The binder covers a mostly helical surface of the Enterocin A immunity protein from Clostridium, where nonpolar and aromatic side chains lie among charged ones. It is a 90-residue minibinder that meets this surface mainly with its β-strands.

Target sequence: MEKKIINVDEDTIHKIISELKEIQDLTPDDAIKFRINNLLSIIEKLSSKNESDSIEEIIYKKMKESVSRNPELNVKLYMLYRSLSDGRISEEKAKEMYETYVQMYPYDTLIY

Starting binder sequence: GKIYVFLFDDNGRISSPGEYDERIFEIAKKIKDNFDEFVEELKENYSDFKEDDNGYNVIIEYEGLKLRVVLAKEEDDGDTDYAIWLQVLN

The predicted pose of the binder on its target:
């Protein structure tokens, strides 16, 4: 199936993000907060799609790859990704943690 | 089976990589809200339980669902994040 590309200007994306964050702050409903967080994650990811080779993108791609085959790695990377995206850790620290987690949770561990 | 992953933080933010089911979300939220108690129950029911701050890979039954559960909890500078990975097996 062939994907279609839709071009959206940066100002429109920023406006959507701003409105979603405002709604998120106003609602007490956890299910609505969850849906808004998912939308924000998708949109913020789209706006940074041209930054190939960033540690944030590397972690995100590994998260998607690991979800079914390496759930132990997946949960650690998800938490790492959030910490980096929130600015709680530096890119240099995130790179160190990423490399550590990948070594700790290999995809195919054979034990004789 | 379908895989659902939820990340919860202290600011009430919740995220996942795309799949959502209201019933599965409520299960994940219950696990998050009772995380320490849930982990203690897993320790009692899982003889090969290894103690660390990382997640566990266990199969549980809840309300007619058979679920594989992988958990992680991170505490840093007063912030607590939870990651809850669920796979429906039936």
């Amino acid at each position: 199936m062939e994907k279609k590309i839709i071009n959206v200007d940066e100002d429109t994306i920023h406006k959507i993000i701003s409105e979603l964050k405002e709604i998120q702050d106003l609602t007490p409903d956890d299910a609505i907060k969850f849906r808004i967080n998912n939308l924000l994650s998708i949109i913020e990811k789209l706006s940074s799609k041209n930054e190939s080779d960033s540690i944030e993108e590397i972690i995100y791609k590994k998260m998607k790859e690991s979800v079914s085959r390496n759930p132990e790695l997946n949960v650690k990377l998800y938490m790492l990704y959030r910490s980096l995206s929130d600015g709680r850790i530096s890119e240099e620290k995130a790179k160190e943690m990423y490399e550590t987690y990948v070594q700790m949770y290999p995809y195919d561990t054979l034990i004789y | 089976g379908k895989i659902y992953v939820f990340l919860f933080d202290d600011n009430g933010r919740i995220s996942s990589p795309g799949e959502y089911d209201e019933r599965i979300f409520e299960i994940a939220k219950k696990i998050k809200d009772n995380f320490d108690e849930f982990v203690e129950e897993l320790k009692e029911n899982y003889s090969d339980f290894k103690e660390d701050d990382n997640g566990y890979n266990v199969i549980i039954e809840y309300e007619g669902l058979k679920l594989r559960v992988v958990l992680a909890k991170e505490e840093d500078d007063g912030d607590t994040d939870y990651a809850i990975w669920l796979q429906v097996l039936n």

Every structure here, and every gain, loss or tie in binding, is computed rather than measured. Each step applies two mutations to the incumbent, the best design so far, so its outcome belongs to the pair.

## Step 1

What is the predicted consequence of P17L and D81E for target engagement?

Result: Probably far stronger engagement. On binder strand 2, proline touches only target Y78, whereas leucine also reaches M63, K64 and V67. On strand 6, the longer glutamate keeps the salt bridge to target R88 and adds one to R82. Both nonpolar burial and charge pairing may contribute, and both mutations are carried forward.

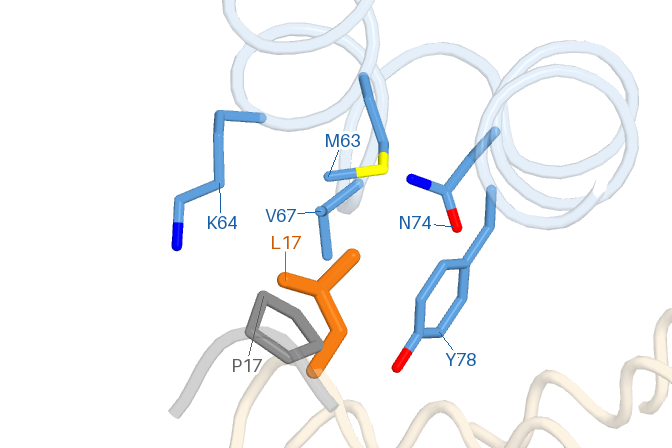
P17L beside target M63, K64, V67 and Y78, with the old side chain gray, the new one orange and target residues blue. In every panel, a dashed line is a polar contact in that particular model; a bond that most other predictions lack is treated as absent in the text.

## Step 2

Do R13H and E74V tend to improve or spoil binding?

Result: They tend to spoil predicted binding, and the incumbent stays. Binder R13, on strand 2, lies against target R82 and pairs with D86; the shorter, mostly neutral histidine holds no lasting contact. Valine on strand 5 preserves contact with target M79, but binder E81 loses its bridge to target R82. Lost charge pairing is a plausible cause.

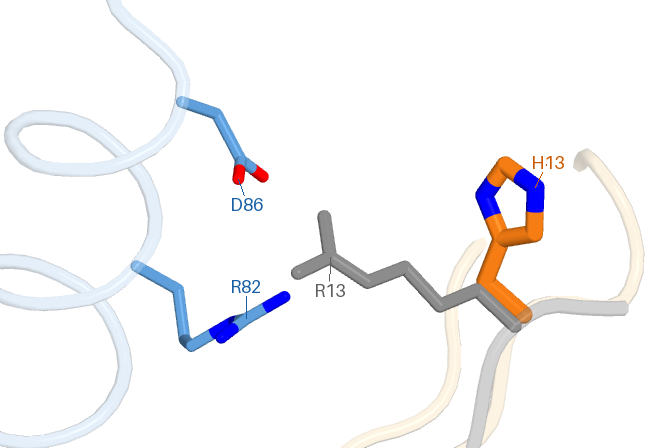
R13H with target R82 and D86.

## Step 3

Do S16A and D52L render the binder less effective?

Result: No; it is predicted to be about equally effective, so neither is kept. Binder position 16 hydrogen-bonds to target Y78 through its backbone, which alanine can also do. On strand 3, leucine meets target E72 where aspartate had no steady partner, without evident benefit.

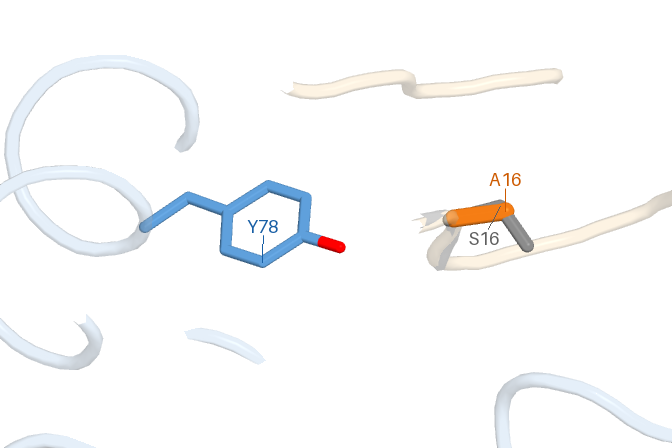
S16A near target Y78, with the old binder laid onto the new pose.

## Step 4

Would the variant with G55V and E81D outcompete the incumbent?

Result: Yes, the prediction is that it would. Glycine on binder strand 4 offers no side chain, while valine rests against target E72, K76 and Y105. Returning binder position 81 to aspartate gives up the bridge to target R82, keeps that to R88 and adds contact with M79. Filling the space at 55 may outweigh the lost bridge. Both mutations enter the incumbent.

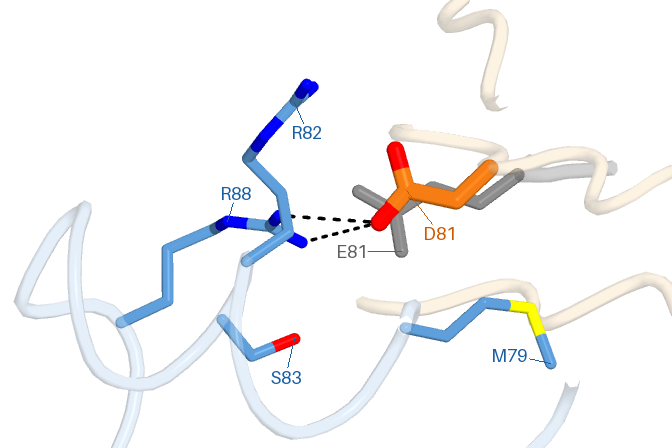
E81D among target M79, R82, S83 and R88.

## Step 5

Might the variant with V55Y and N57Q be expected to bind more poorly?

Result: Yes, far poorer binding is expected. Tyrosine hydrogen-bonds to target E72 but abandons valine's contacts with K76 and Y105. Further along binder strand 4, glutamine only grazes target E72, losing asparagine's hydrogen bond. The larger side chains may fit this patch badly, and neither is kept.

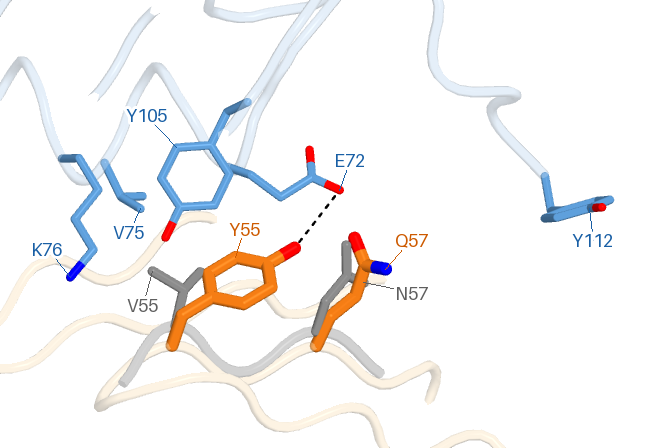
V55Y and N57Q with target E72, V75, K76 and Y105.

## Step 6

After R13M and L17F, does the binder bind more or less avidly?

Result: Less avidly, by prediction, so the incumbent stands. Uncharged methionine cannot pair with target D86 and instead meets K33 and F34. Phenylalanine spreads over target Y60, M63, K64 and V67 but leaves Y78. The binder shifts, and its V5 contact and S15 hydrogen bond with target Y78 disappear, suggesting that the new contacts displace more useful ones.

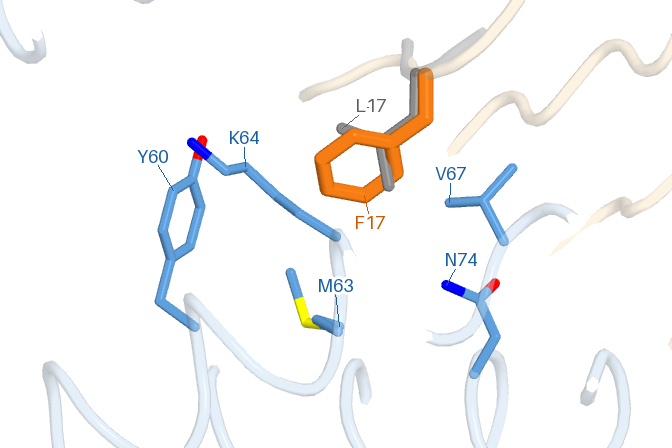
L17F near target Y60, M63, K64 and V67, with the old binder laid onto the new pose.

## Step 7

What consequence do you predict from F6Y and R13E?

Result: Probably far weaker engagement, and both are dropped. The variant cannot be placed reliably on the target, so its contacts are unknown. In the incumbent, F6 on strand 1 only brushes target Y78, while binder R13 pairs with target D86. Glutamate could turn that attraction into repulsion.

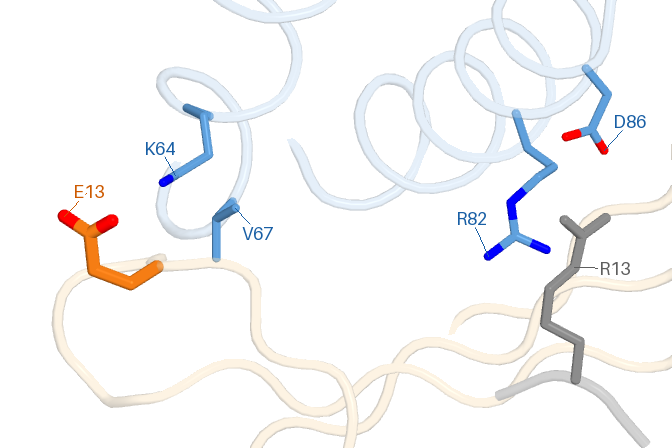
R13E near target R82 and D86, with the variant laid onto the earlier design's pose.

## Step 8

Could you say whether F6L and S15R tend to improve or spoil binding?

Result: They are predicted to spoil it badly. Binder S15, on strand 2, hydrogen-bonds to target Y78 and R82. Arginine forfeits those bonds and, although it pairs with target D86, brings positive charge beside R82. Binder position 6 has little contact to lose, so the small serine seems the greater loss. The incumbent stays.

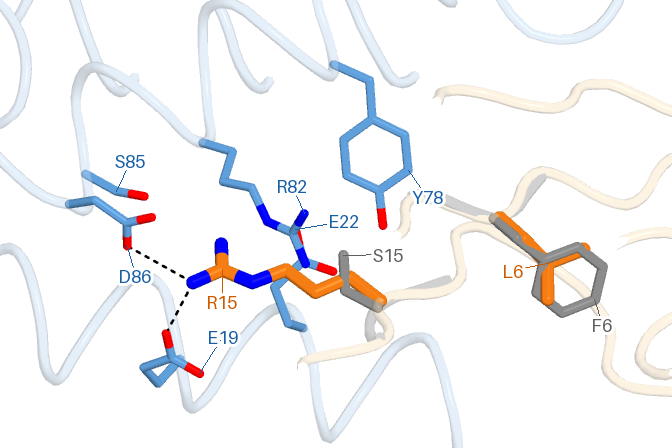
S15R and F6L near target E22, Y78, R82 and D86, with the old binder laid onto the new pose.

## Step 9

Do S16T and L17F make the binder less effective at binding?

Result: No; modelled binding is about the same, and neither is adopted. Phenylalanine retains leucine's contacts with target M63 and Y78 and adds Y60, K64 and V67. However, threonine loses the backbone bond to target Y78, and binder S15 also loses a bond to it. Gains and losses may cancel.

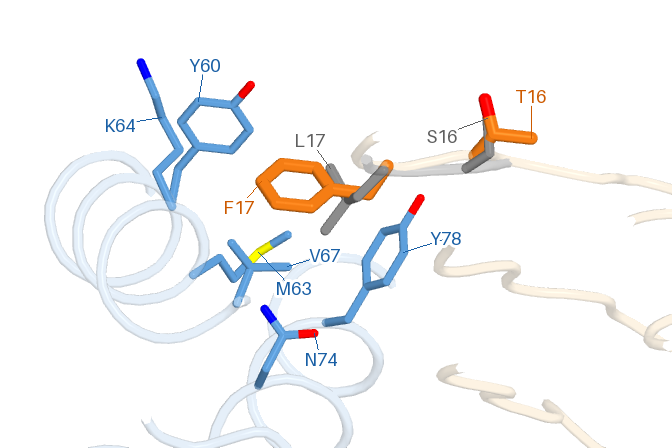
L17F and S16T with target Y60, M63, K64, V67 and Y78.

## Step 10

Would the variant with L7I and W85N outcompete the incumbent?

Result: No, it is expected to lose by a wide margin. Isoleucine on binder strand 1 still touches target Y78 and R82. On strand 6, asparagine keeps tryptophan's hydrogen bond to the target V67 backbone and adds one to N74, but no longer covers P71. An extra polar bond seems a poor substitute for a broad ring, though isoleucine's branching may also matter. Neither is kept.

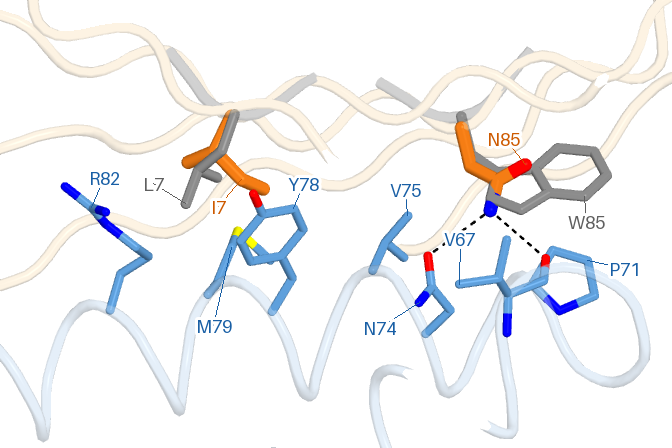
W85N and L7I with target V67, P71, N74, Y78 and R82.

## Step 11

Might V5Q and E74D be expected to weaken binding?

Result: Yes, much poorer binding is expected, leaving the incumbent in place. On binder strand 1, glutamine trades valine's nonpolar contact with target Y78 for a hydrogen bond to target N74. The shorter acid at binder position 74 still touches target M79 but loses the bridge to K76. Replacing a hydrophobic contact with an amide that must shed water may be costly.

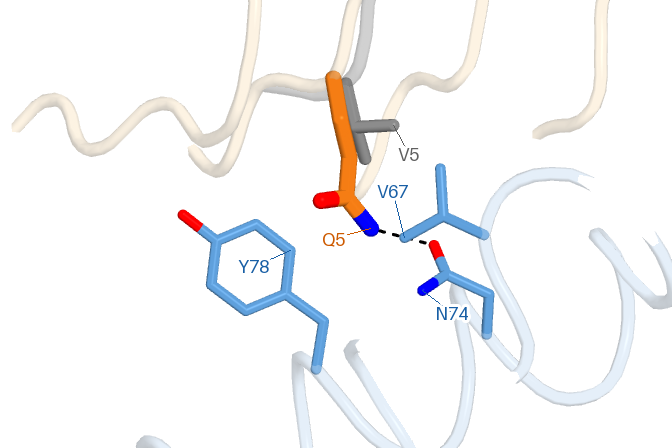
V5Q with target V67, N74 and Y78.

## Step 12

After S15M and K50F, is the target bound more or less avidly?

Result: Far less avidly, as modelled, and both are discarded. Methionine lies against target M63, Y78 and Y81 but lacks serine's hydrogen bonds to Y78 and R82. The binder moves, taking its V5 off target Y78 and its L7 off target R82. Position 50, on binder strand 3, has no steady contact before or after, so S15M is the likelier cause.

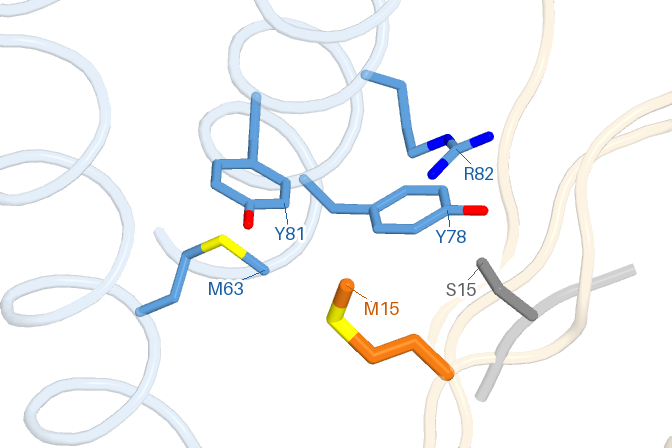
S15M with target M63, Y78, Y81 and R82.

## Step 13

What do you predict for engagement after D53V and V70L?

Result: Probably weaker engagement, so the incumbent holds. Binder loop residue D53 touches target M104, whereas valine merely skims Y105. On strand 5, leucine keeps target P71 and E72 but loses V75, which binder V55 and W85 now touch. Greater hydrophobicity apparently does not make up for an altered fit.

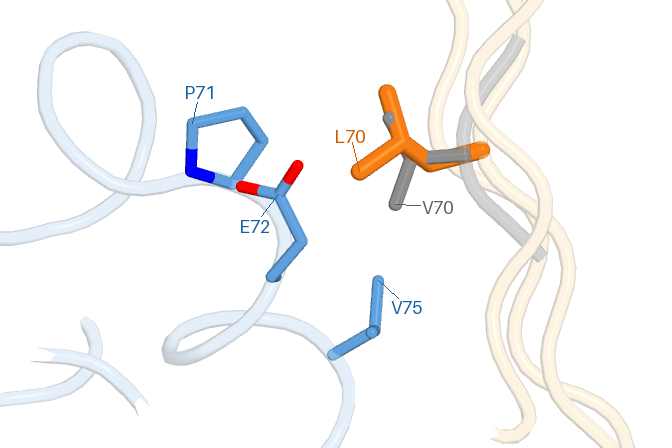
V70L with target P71, E72 and V75.

## Step 14

Do V5I and S16E tend to help or spoil binding?

Result: They tend to spoil computed binding, and neither is kept. Isoleucine retains target Y78 and adds V67, while glutamate preserves the backbone bond to Y78. These contacts do not explain the decline.

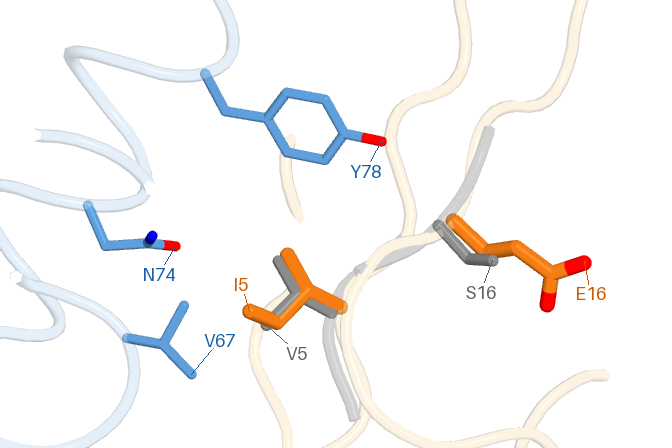
V5I and S16E with target V67, N74 and Y78.

## Step 15

Do S16A and E74R render the binder less effective?

Result: No; it should be about equally effective, by prediction. Alanine again keeps the backbone bond to target Y78. Arginine loses glutamate's bridge to target K76, yet stays against M79 and hydrogen-bonds to S83. That bridge therefore seems replaceable when other polar contacts form. The incumbent is unchanged.

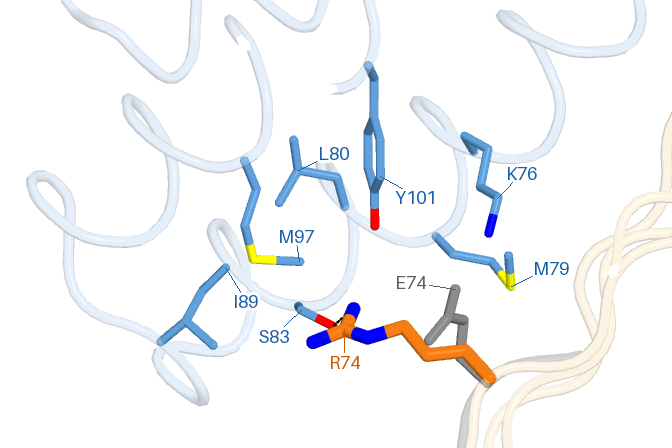
E74R with target K76, M79, S83 and Y101.

## Step 16

Would the variant with V5M and E74M outcompete the incumbent?

Result: No, it is predicted to lose heavily and is set aside. Binder M5 keeps target Y78 and adds V75. Binder M74 stays on target M79 but replaces the K76 bridge with no polar bond, and binder D81 leaves target M79. Those losses, or a long flexible chain in place of compact valine, could be responsible.

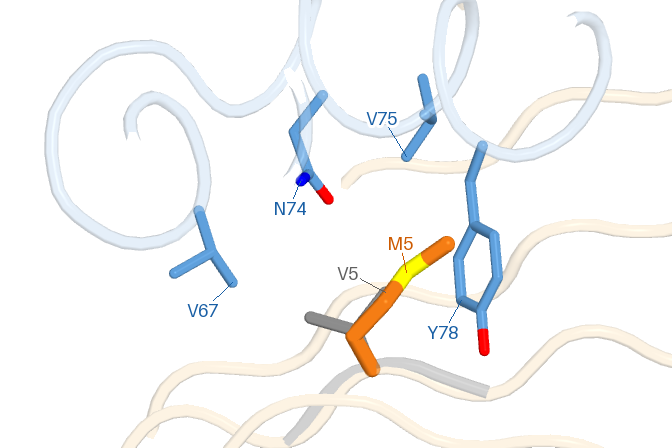
V5M near target V67, N74, V75 and Y78, with the old binder laid onto the new pose.

## Step 17

Might the variant with R13Y and L17F bind more poorly?

Result: Yes, poorer binding is expected, and the incumbent remains. Tyrosine gives up target R82 and D86 for D30, K33 and F34, while binder S15 loses its bond to target R82. Phenylalanine keeps target M63 and Y78 and adds K64 and V67. Since L17F is part of a neutral pair in step 9, suspicion falls on losing the arginine.

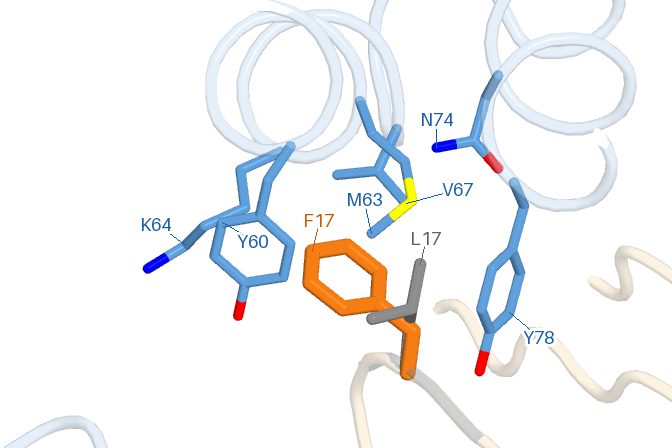
L17F near target M63, K64, V67 and Y78, with the old binder laid onto the new pose.

## Step 18

After L17Y and W85F, does the binder bind more or less avidly?

Result: Less avidly, the prediction suggests, so neither is retained. Tyrosine adds target K64 and V67 to leucine's contacts. Phenylalanine covers target V67, P71 and V75 but lacks the ring NH that bonds tryptophan to the V67 backbone. That loss may matter, as may binder A72 parting from target V75 and M79.

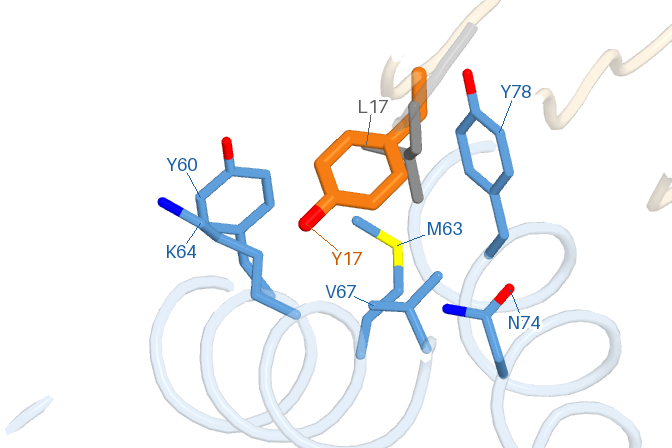
L17Y with target M63, K64, V67 and Y78.

## Step 19

What is the predicted consequence of D52L and D76I for engagement?

Result: Probably stronger engagement, and both are carried forward. Leucine keeps aspartate's backbone bond to target Y105 and adds nonpolar contact with M104 and Y105. On strand 5, isoleucine replaces an aspartate with no steady partner and lightly brushes target S83, R88, I89 and M97. Binder E74 gains a hydrogen bond to target Y101, and binder D77 and D79 settle against target R88. In the neutral step 3, L52 meets target E72 instead, so its value may depend on its neighbours.

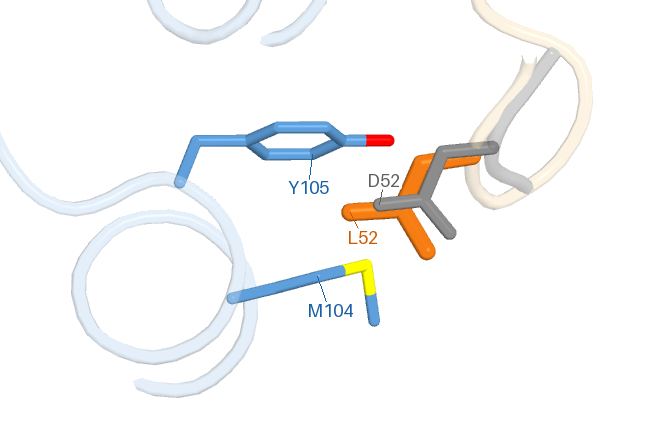
D52L with target M104 and Y105.

## What the target wants

The best design is the step 19 variant, which carries P17L, D52L, G55V and D76I and is predicted to bind far better than the start.

Final binder sequence: GKIYVFLFDDNGRISSLGEYDERIFEIAKKIKDNFDEFVEELKENYSDFKELDNVYNVIIEYEGLKLRVVLAKEEIDGDTDYAIWLQVLN

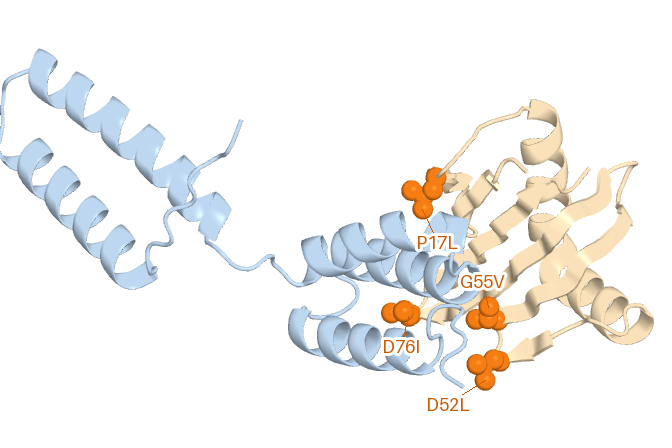
The final complex, with the target pale blue, the binder pale orange and side chains that differ from the start as orange spheres.

The predictions favor nonpolar side chains of modest size: binder V5, L7 and L17 around target Y78, binder V70, A72 and A83 over target V75, and binder L52 and V55 against target Y105. They also favor tryptophan at binder position 85, which both covers target P71 and bonds to the V67 backbone.

Among polar contacts, they favor a small hydroxyl at binder position 15 for target Y78 and R82, arginine at 13 for target D86, and asparagine at 57 for target E72. Either acid at binder position 81 pairs with target R88, and binder position 74 seems to suit a long polar chain, glutamate or arginine.

With the caution that every mutation comes paired, the predictions argue against replacing binder R13 or W85, enlarging binder V5, S15 or V70, or crowding positions 55 and 57. Aromatic rings at binder position 17 reach more of the target, but no variant carrying one improves predicted binding.